User: The target is major vault protein from Digenea, possibly a single domain of it.

Target sequence: MEGHHKERCAVIRIAQYQYVHVFNENTNVTRLVLGPRTYVCLKDEKISVSPTNMISVPPMHSCLVENPILKSPSGDPVFDANGQVKLRLGCTEYRFHQDPFPLYPGEKLKSSVEKLPVVNTNQALCLRALVDFVDGDGLQRIAGQRWLFEGPGESHIISVS

Starting nanobody, numbered sequentially: QVQLVESGGGLVQAGGSLRLSCAASGSTISDLDIGWYRQAPGKQRDFLAVINTQGITDYADSVKGRFTISRDNAKNTAYLQMNSLKVEDTAVYYCAADGRTPQSFAYWGQGTQVTVSS

Predicted complex (target, then binder):
């Protein structure tokens, strides 16, 4: 595990729809700071991720996030006793069209933002479940199960979480 | 849960001074980073000044030397002293606070109008 900080910065400008990660040398906690704001580091703080644009997923697109944060039933991030955000390590999560979102410390964008496949009349996709789940029609799908998504219509990306 | 109320705005002639106040409630100001911003009609919100919990400050170049940010923890209030005011300083002035929680986000006041006449 790398206790990494790329630069020492006393003052940083964070634009709307940007974020940074701030590492605290005394607590070893990294936290997310969202713009818009001007942020003045404490003496024990370092910027570990410079200002970065939030991820934008347009309609009809998706992306894949590795190590997504653990969320409470209300959808809020869960933090450990030290204040570090908890991750679902080794898991992946598809993200669809939504408001721009940041990556929390430890999350990674595994795939680029990609178009969803569109199935035309007389076409079908062969889908395979990666995990057990209940699909949009209420059918139980078992890991490894395959089925056809017949057109016309937009395909659904199967959640792997 | 922090609430911020700006006061001290008004009409002032160019070359004059005003002191804006930002009264905090729902939390102690000593745990907050405090910033001042302004927005003129049709323009983006501009950064003016910031003071962190350790007392370290920064200023926008356009106001450096004319404006001074400070805080009084006993009164739970932050201030922006504005000297040598110019017509281009006319705007709505906002106080903002950051509680430095793990889910850091800003609290904003409703703003106070400052109008500088020639």
């Amino acid at each position: 595990m790398e206790g990494h900080h790329k630069e020492r910065c006393a003052v940083i400008r964070i634009a709307q729809y940007q974020y940074v990660h701030v590492f605290n040398e005394n607590t070893n906690v990294t936290r997310l700071v969202l713009g818009p704001r001007t942020y003045v580091c404490l003496k024990d703080e370092k910027i570990s991720v410079s200002p970065t644009n939030m991820i934008s997923v347009p309609p009809m697109h998706s992306c894949l996030v590795e190590n997504p944060i653990l969320k409470s039933p209300s959808g809020d991030p869960v933090f450990d006793a030290n204040g570090q955000v908890k991750l679902r390590l080794g898991c992946t999560e598809y993200r669809f069209h939504q408001d721009p979102f940041p990556l929390y410390p430890g999350e990674k964008l595994k795939s680029s933002v990609e178009k969803l496949p569109v199935v035309n009349t007389n076409q079908a996709l062969c889908l395979r479940a990666l995990v057990d789940f209940v699909d949009g029609d209420g059918l139980q799908r078992i890991a490894g199960q395959r089925w056809l998504f017949e057109g016309p219509g937009e395909s659904h990306i199967i959640s792997v979480s | 849960q922090v609430q911020l109320v700006e006061s001290g705005g008004g009409l002032v002639q160019a070359g004059g001074s005003l002191r804006l106040s930002c009264a905090a409630s729902g939390s102690t100001i000593s745990d907050l980073d405090i910033g001042w911003y302004r927005q003129a009609p049709g323009k983006q919100r501009d950064f003016l000044a910031v003071i962190n919990t350790q007392g370290i400050t920064d200023y926008a170049d356009s106001v450096k030397g004319r404006f001074t940010i400070s805080r009084d923890n006993a009164k739970n209030t932050a201030y922006l002293q504005m000297n040598s005011l110019k017509v281009e300083d006319t705007a709505v002035y906002y106080c903002a606070a950051d509680g430095r929680t793990p889910q850091s986000f800003a609290y904003w006041g409703q703003g106070t109008q400052v109008t500088v006449s020639s």

Advisor: All structures and binding effects discussed here are computed predictions, not measurements.

User: The first variant combines V50->Y in the nanobody's CDR2 with P102->M in CDR3. V50 rests against target V40, and P102 against target F79. How does it fare?

Advisor: It scores far below the starting design, which remains the baseline. No reliable binding arrangement emerges. Tyrosine may be too bulky at 50, but the effects of the two mutations cannot be separated.

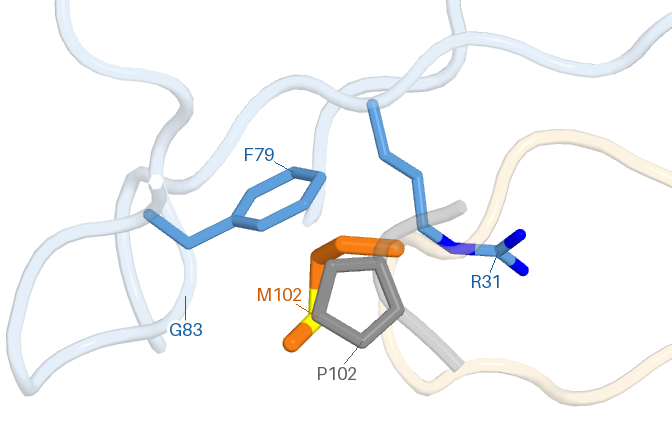
P102->M near target R31, F79 and G83, with the old side chain gray, the new one orange and target residues blue. Each close-up shows one of several predicted models, with close polar atoms joined by dashes; the text follows the consensus of the predictions, so the two can differ.

User: What about D33->L in CDR1? The aspartate only grazes target Y39 and V40.

Advisor: This is predicted to diminish binding sharply, and the model cannot place the nanobody with confidence. Such light contacts do not explain the loss, though an acid may suit the arginine-bearing surface nearby.

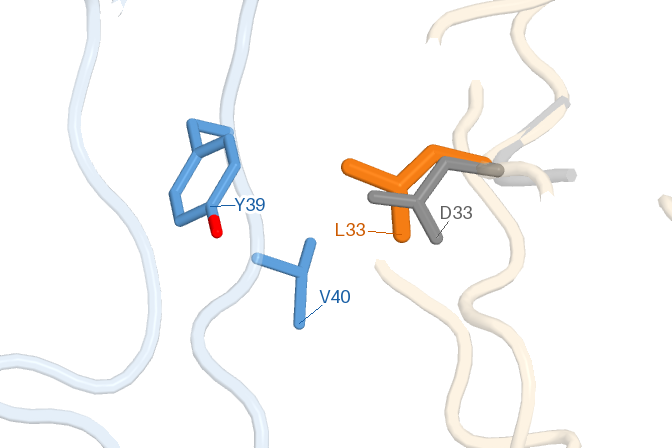
D33->L overlaid on the baseline pose, beside target Y39 and V40.

User: And T53->E, where the CDR2 threonine just brushes target L42?

Advisor: The variant ranks far worse, with no dependable pose. A longer, charged side chain may sit poorly beside a hydrophobic leucine.

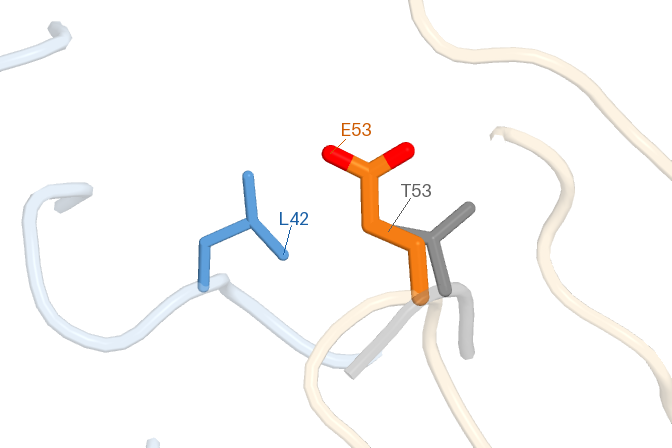
T53->E beside target L42.

User: N52 in CDR2 lies against target V40 and hydrogen-bonds to the backbone of V40 and C41. What does N52->K do?

Advisor: It makes a much poorer predicted binder, whose placement is uncertain. Asparagine's short amide can both donate and accept hydrogen bonds, a fit to the backbone that lysine probably cannot reproduce.

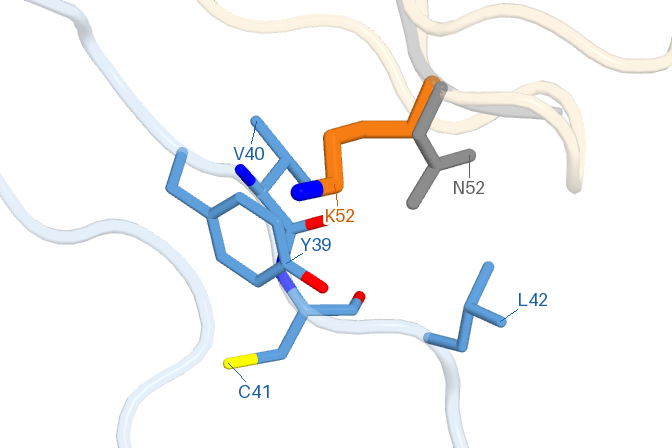
N52->K overlaid on the baseline pose, with target Y39, V40, C41 and L42.

User: How about N52->R, replacing that same backbone-binding amide?

Advisor: It underperforms heavily in silico, again without a trustworthy pose. Arginine has plenty of hydrogen-bond donors, so the position probably depends on asparagine's size and geometry.

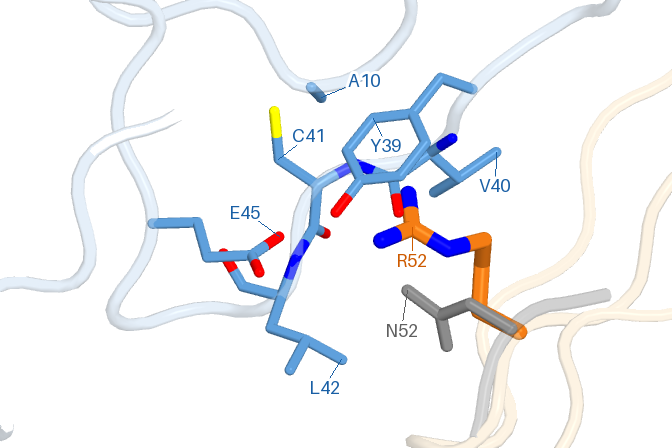
N52->R overlaid on the baseline pose, with target residues including V40, C41 and E45.

User: Next, Q54->R comes with P102->R. Q54 in CDR2 touches target L42 and K43 and hydrogen-bonds to the K43 backbone, while P102 meets target F79.

Advisor: The pair scores far below the baseline and yields no convincing complex. Added positive charge near target K43 and R31 could be unfavorable, but either mutation might be responsible.

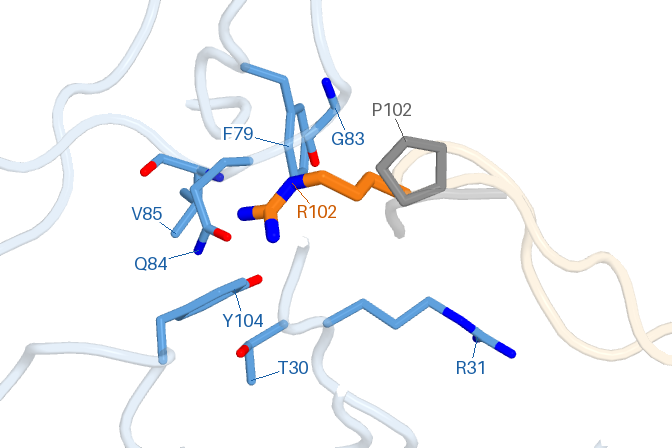
P102->R overlaid on the baseline pose, with target residues including R31, F79 and Y104.

User: D98 in CDR3 sits against target R37 and forms a salt bridge with it. What happens with D98->Q?

Advisor: The variant ranks better and becomes the baseline. Q98 still leans on R37 without the salt bridge, and nanobody G99 gains a backbone hydrogen bond to that arginine. The neutral amide may let the loop settle more favorably around R37.

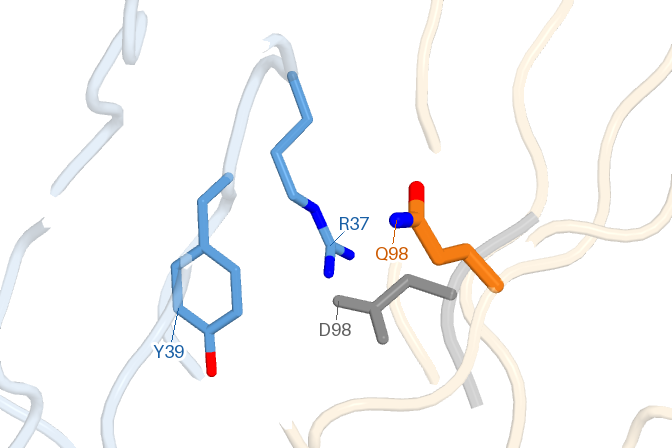
D98->Q with target R37 and Y39.

User: What of Q54->D alone? The glutamine contacts target L42 and K43, including the K43 backbone.

Advisor: It is predicted to diminish binding greatly. D54 keeps the L42 contact and the backbone hydrogen bond but no longer nestles against K43. That modest change hardly explains so large a drop, although the position may prefer a neutral side chain with glutamine's reach.

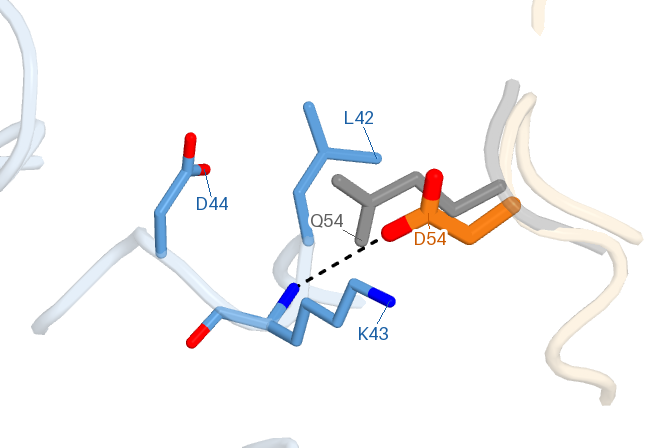
Q54->D with target L42, K43 and D44.

User: T101 in CDR3 makes only glancing contact with target R31. How does T101->Y compare?

Advisor: It outperforms the baseline in silico by a wide margin and replaces it. Y101 lies against target R31 and V33 and hydrogen-bonds to E45. Nanobody R100 trades a backbone hydrogen bond to target R31 for one to R37. Nanobody P102 gains contact and a backbone-to-backbone bond with target L34, while N52 loses touch with target L42. The ring probably fills unused space, with its hydroxyl anchoring it to E45.

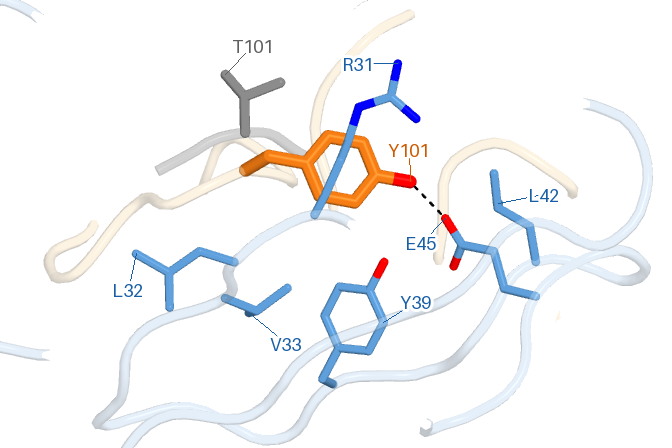
T101->Y with target residues including R31, V33 and E45.

User: Now N52->L with I56->L, both in CDR2. N52 bonds to the backbone of target V40 and C41, and I56 rests on V40, L42 and K43.

Advisor: This is a far poorer predicted binder, with no settled pose. Leucine's side chain cannot make N52's hydrogen bonds, a likely cause that fits the lysine and arginine results. The part played by I56->L is unknown.

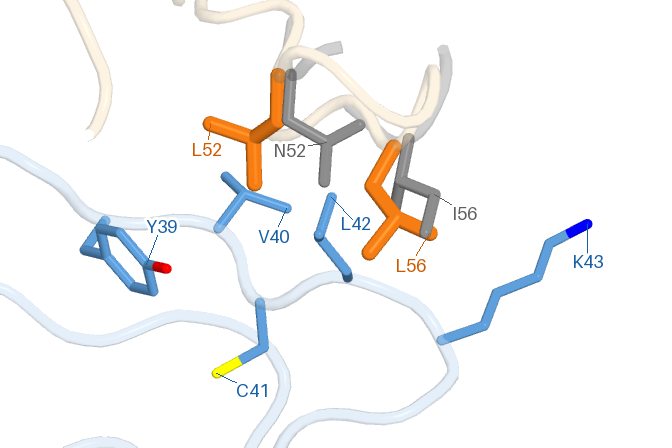
N52->L and I56->L overlaid on the baseline pose, with target residues Y39 through K43.

User: And D33->E with Q54->K? In this baseline, D33 forms a salt bridge with target R37, while Q54 touches target L42 and bonds to the K43 backbone.

Advisor: The variant ranks much worse, and its position on the target is unresolved. Glutamate keeps the charge but may overreach, while lysine brings a positive charge near K43. Neither effect is isolated.

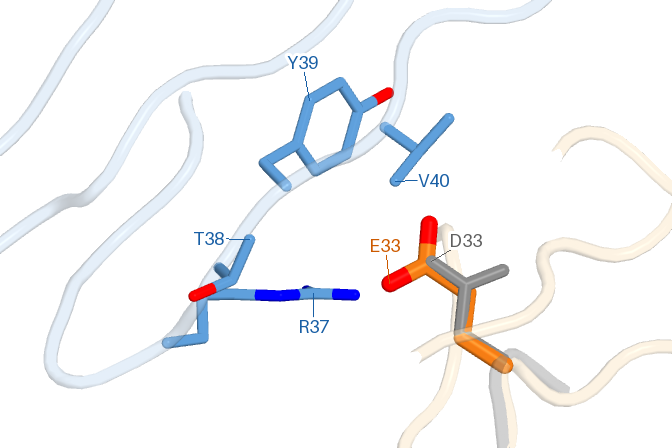
D33->E overlaid on the baseline pose, with target R37, T38, Y39 and V40.

User: What about P102->Y plus A106->Y in CDR3? P102 contacts target L32 and L34 and pairs with the L34 backbone. A106 has no consistent target contact.

Advisor: Together they are predicted to boost binding, and the baseline takes on both. Y102 fits against target R31, L32, F79 and Y104, and its backbone now pairs with L32. Y106 hydrogen-bonds to the backbone of target P36. Wider aromatic packing and the added polar contact may both help, so neither tyrosine gets sole credit.

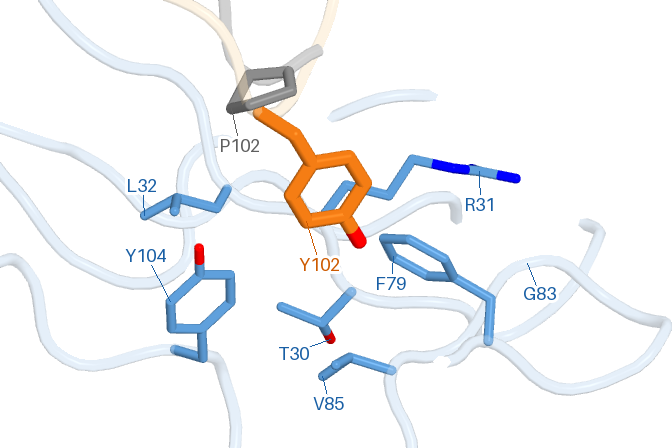
P102->Y with target residues including R31, L32, F79 and Y104.

User: Consider R100->G with Y102->N. R100 in CDR3 lies along target Y39 and L42, forms a salt bridge with E45, and hydrogen-bonds to Y39, the V40 backbone and, through its own backbone, R37. Y102 touches target R31, L32, F79 and Y104.

Advisor: That scores far below the baseline. G100 keeps only the backbone bond to R37, and N102 retains just the L32 backbone pairing and the F79 contact. Backbone bonds apparently cannot make up for the missing side chains, though each mutation's share is unclear.

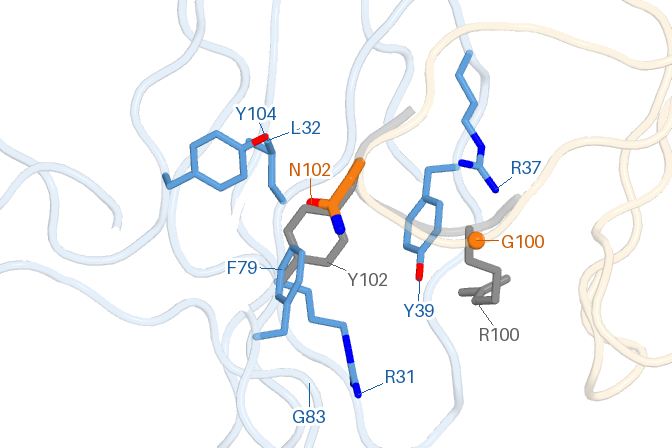
Y102->N and R100->G with target residues including R31, L32, R37, Y39 and F79.

User: How does T57->D with R100->K do? T57 in CDR2 skims target V40, and R100 has that network around target Y39, V40 and E45.

Advisor: It underperforms badly in silico, and no credible pose is found. Lysine keeps the charge but lacks the flat guanidinium group that can bond to several partners at once. That may matter, but so may the new acid at 57.

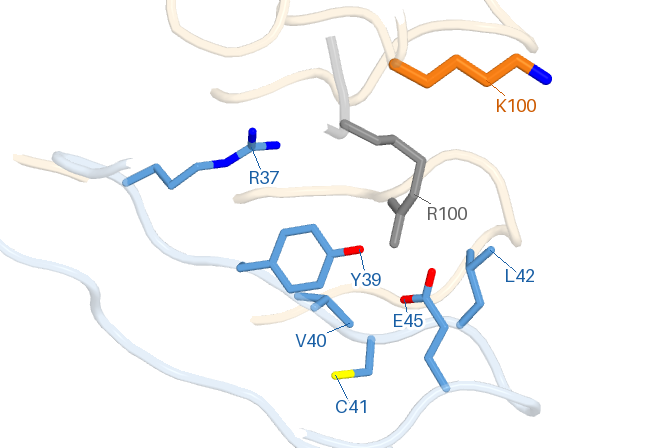
R100->K overlaid on the baseline pose, with target residues including Y39, V40 and E45.

User: And I56->V with Y101->F? I56 contacts target C9, V40 and K43. Y101 touches target R31 and V33 and bonds to E45.

Advisor: The variant ranks far worse. V56 no longer reaches K43, and F101 keeps R31 but loses V33 and the E45 bond. Nanobody R100 also loses its backbone bond to target R37, Y102 its contact with target Y104, and S104 its contact with target L34. The tyrosine hydroxyl may hold CDR3 in place, although the shorter valine could contribute to the drop.

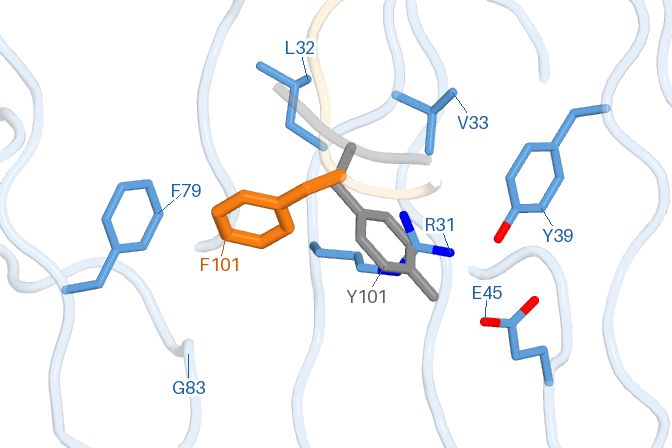
Y101->F with target residues including R31, V33 and E45.

User: Which design comes out best overall?

Advisor: The one carrying D98->Q, T101->Y, P102->Y and A106->Y. It is a far better predicted binder than the start, with a confidently modelled interface.

Final sequence: QVQLVESGGGLVQAGGSLRLSCAASGSTISDLDIGWYRQAPGKQRDFLAVINTQGITDYADSVKGRFTISRDNAKNTAYLQMNSLKVEDTAVYYCAAQGRYYQSFYYWGQGTQVTVSS

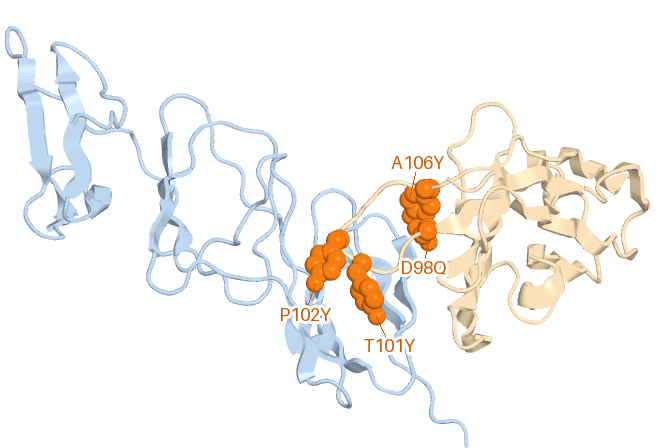
The final complex, with the target pale blue, the nanobody pale orange and side chains that differ from the start as orange spheres.

User: What does this target want from a binder?

Advisor: In CDR3, the predictions favor neutral glutamine at 98 beside target R37, arginine at 100 reaching target Y39 and E45, and tyrosine at 101 covering target R31 and V33 while bonding to E45. Tyrosines at 102 and 106 are favored as a pair, the first against target L32, F79 and Y104, the second at the target's P36 backbone.

In CDR2, they favor keeping asparagine at 52 for the target's V40 and C41 backbone, with glutamine at 54 and isoleucine at 56 against target K43. In CDR1, aspartate at 33 supplies the salt bridge to target R37.

They argue against long basic side chains at 52, leucine at 33, glutamate at 53 and aspartate at 54. Paired mutations also suggest, less firmly, avoiding bulk at 50, smaller side chains at 100 and 102, and loss of the hydroxyl at 101.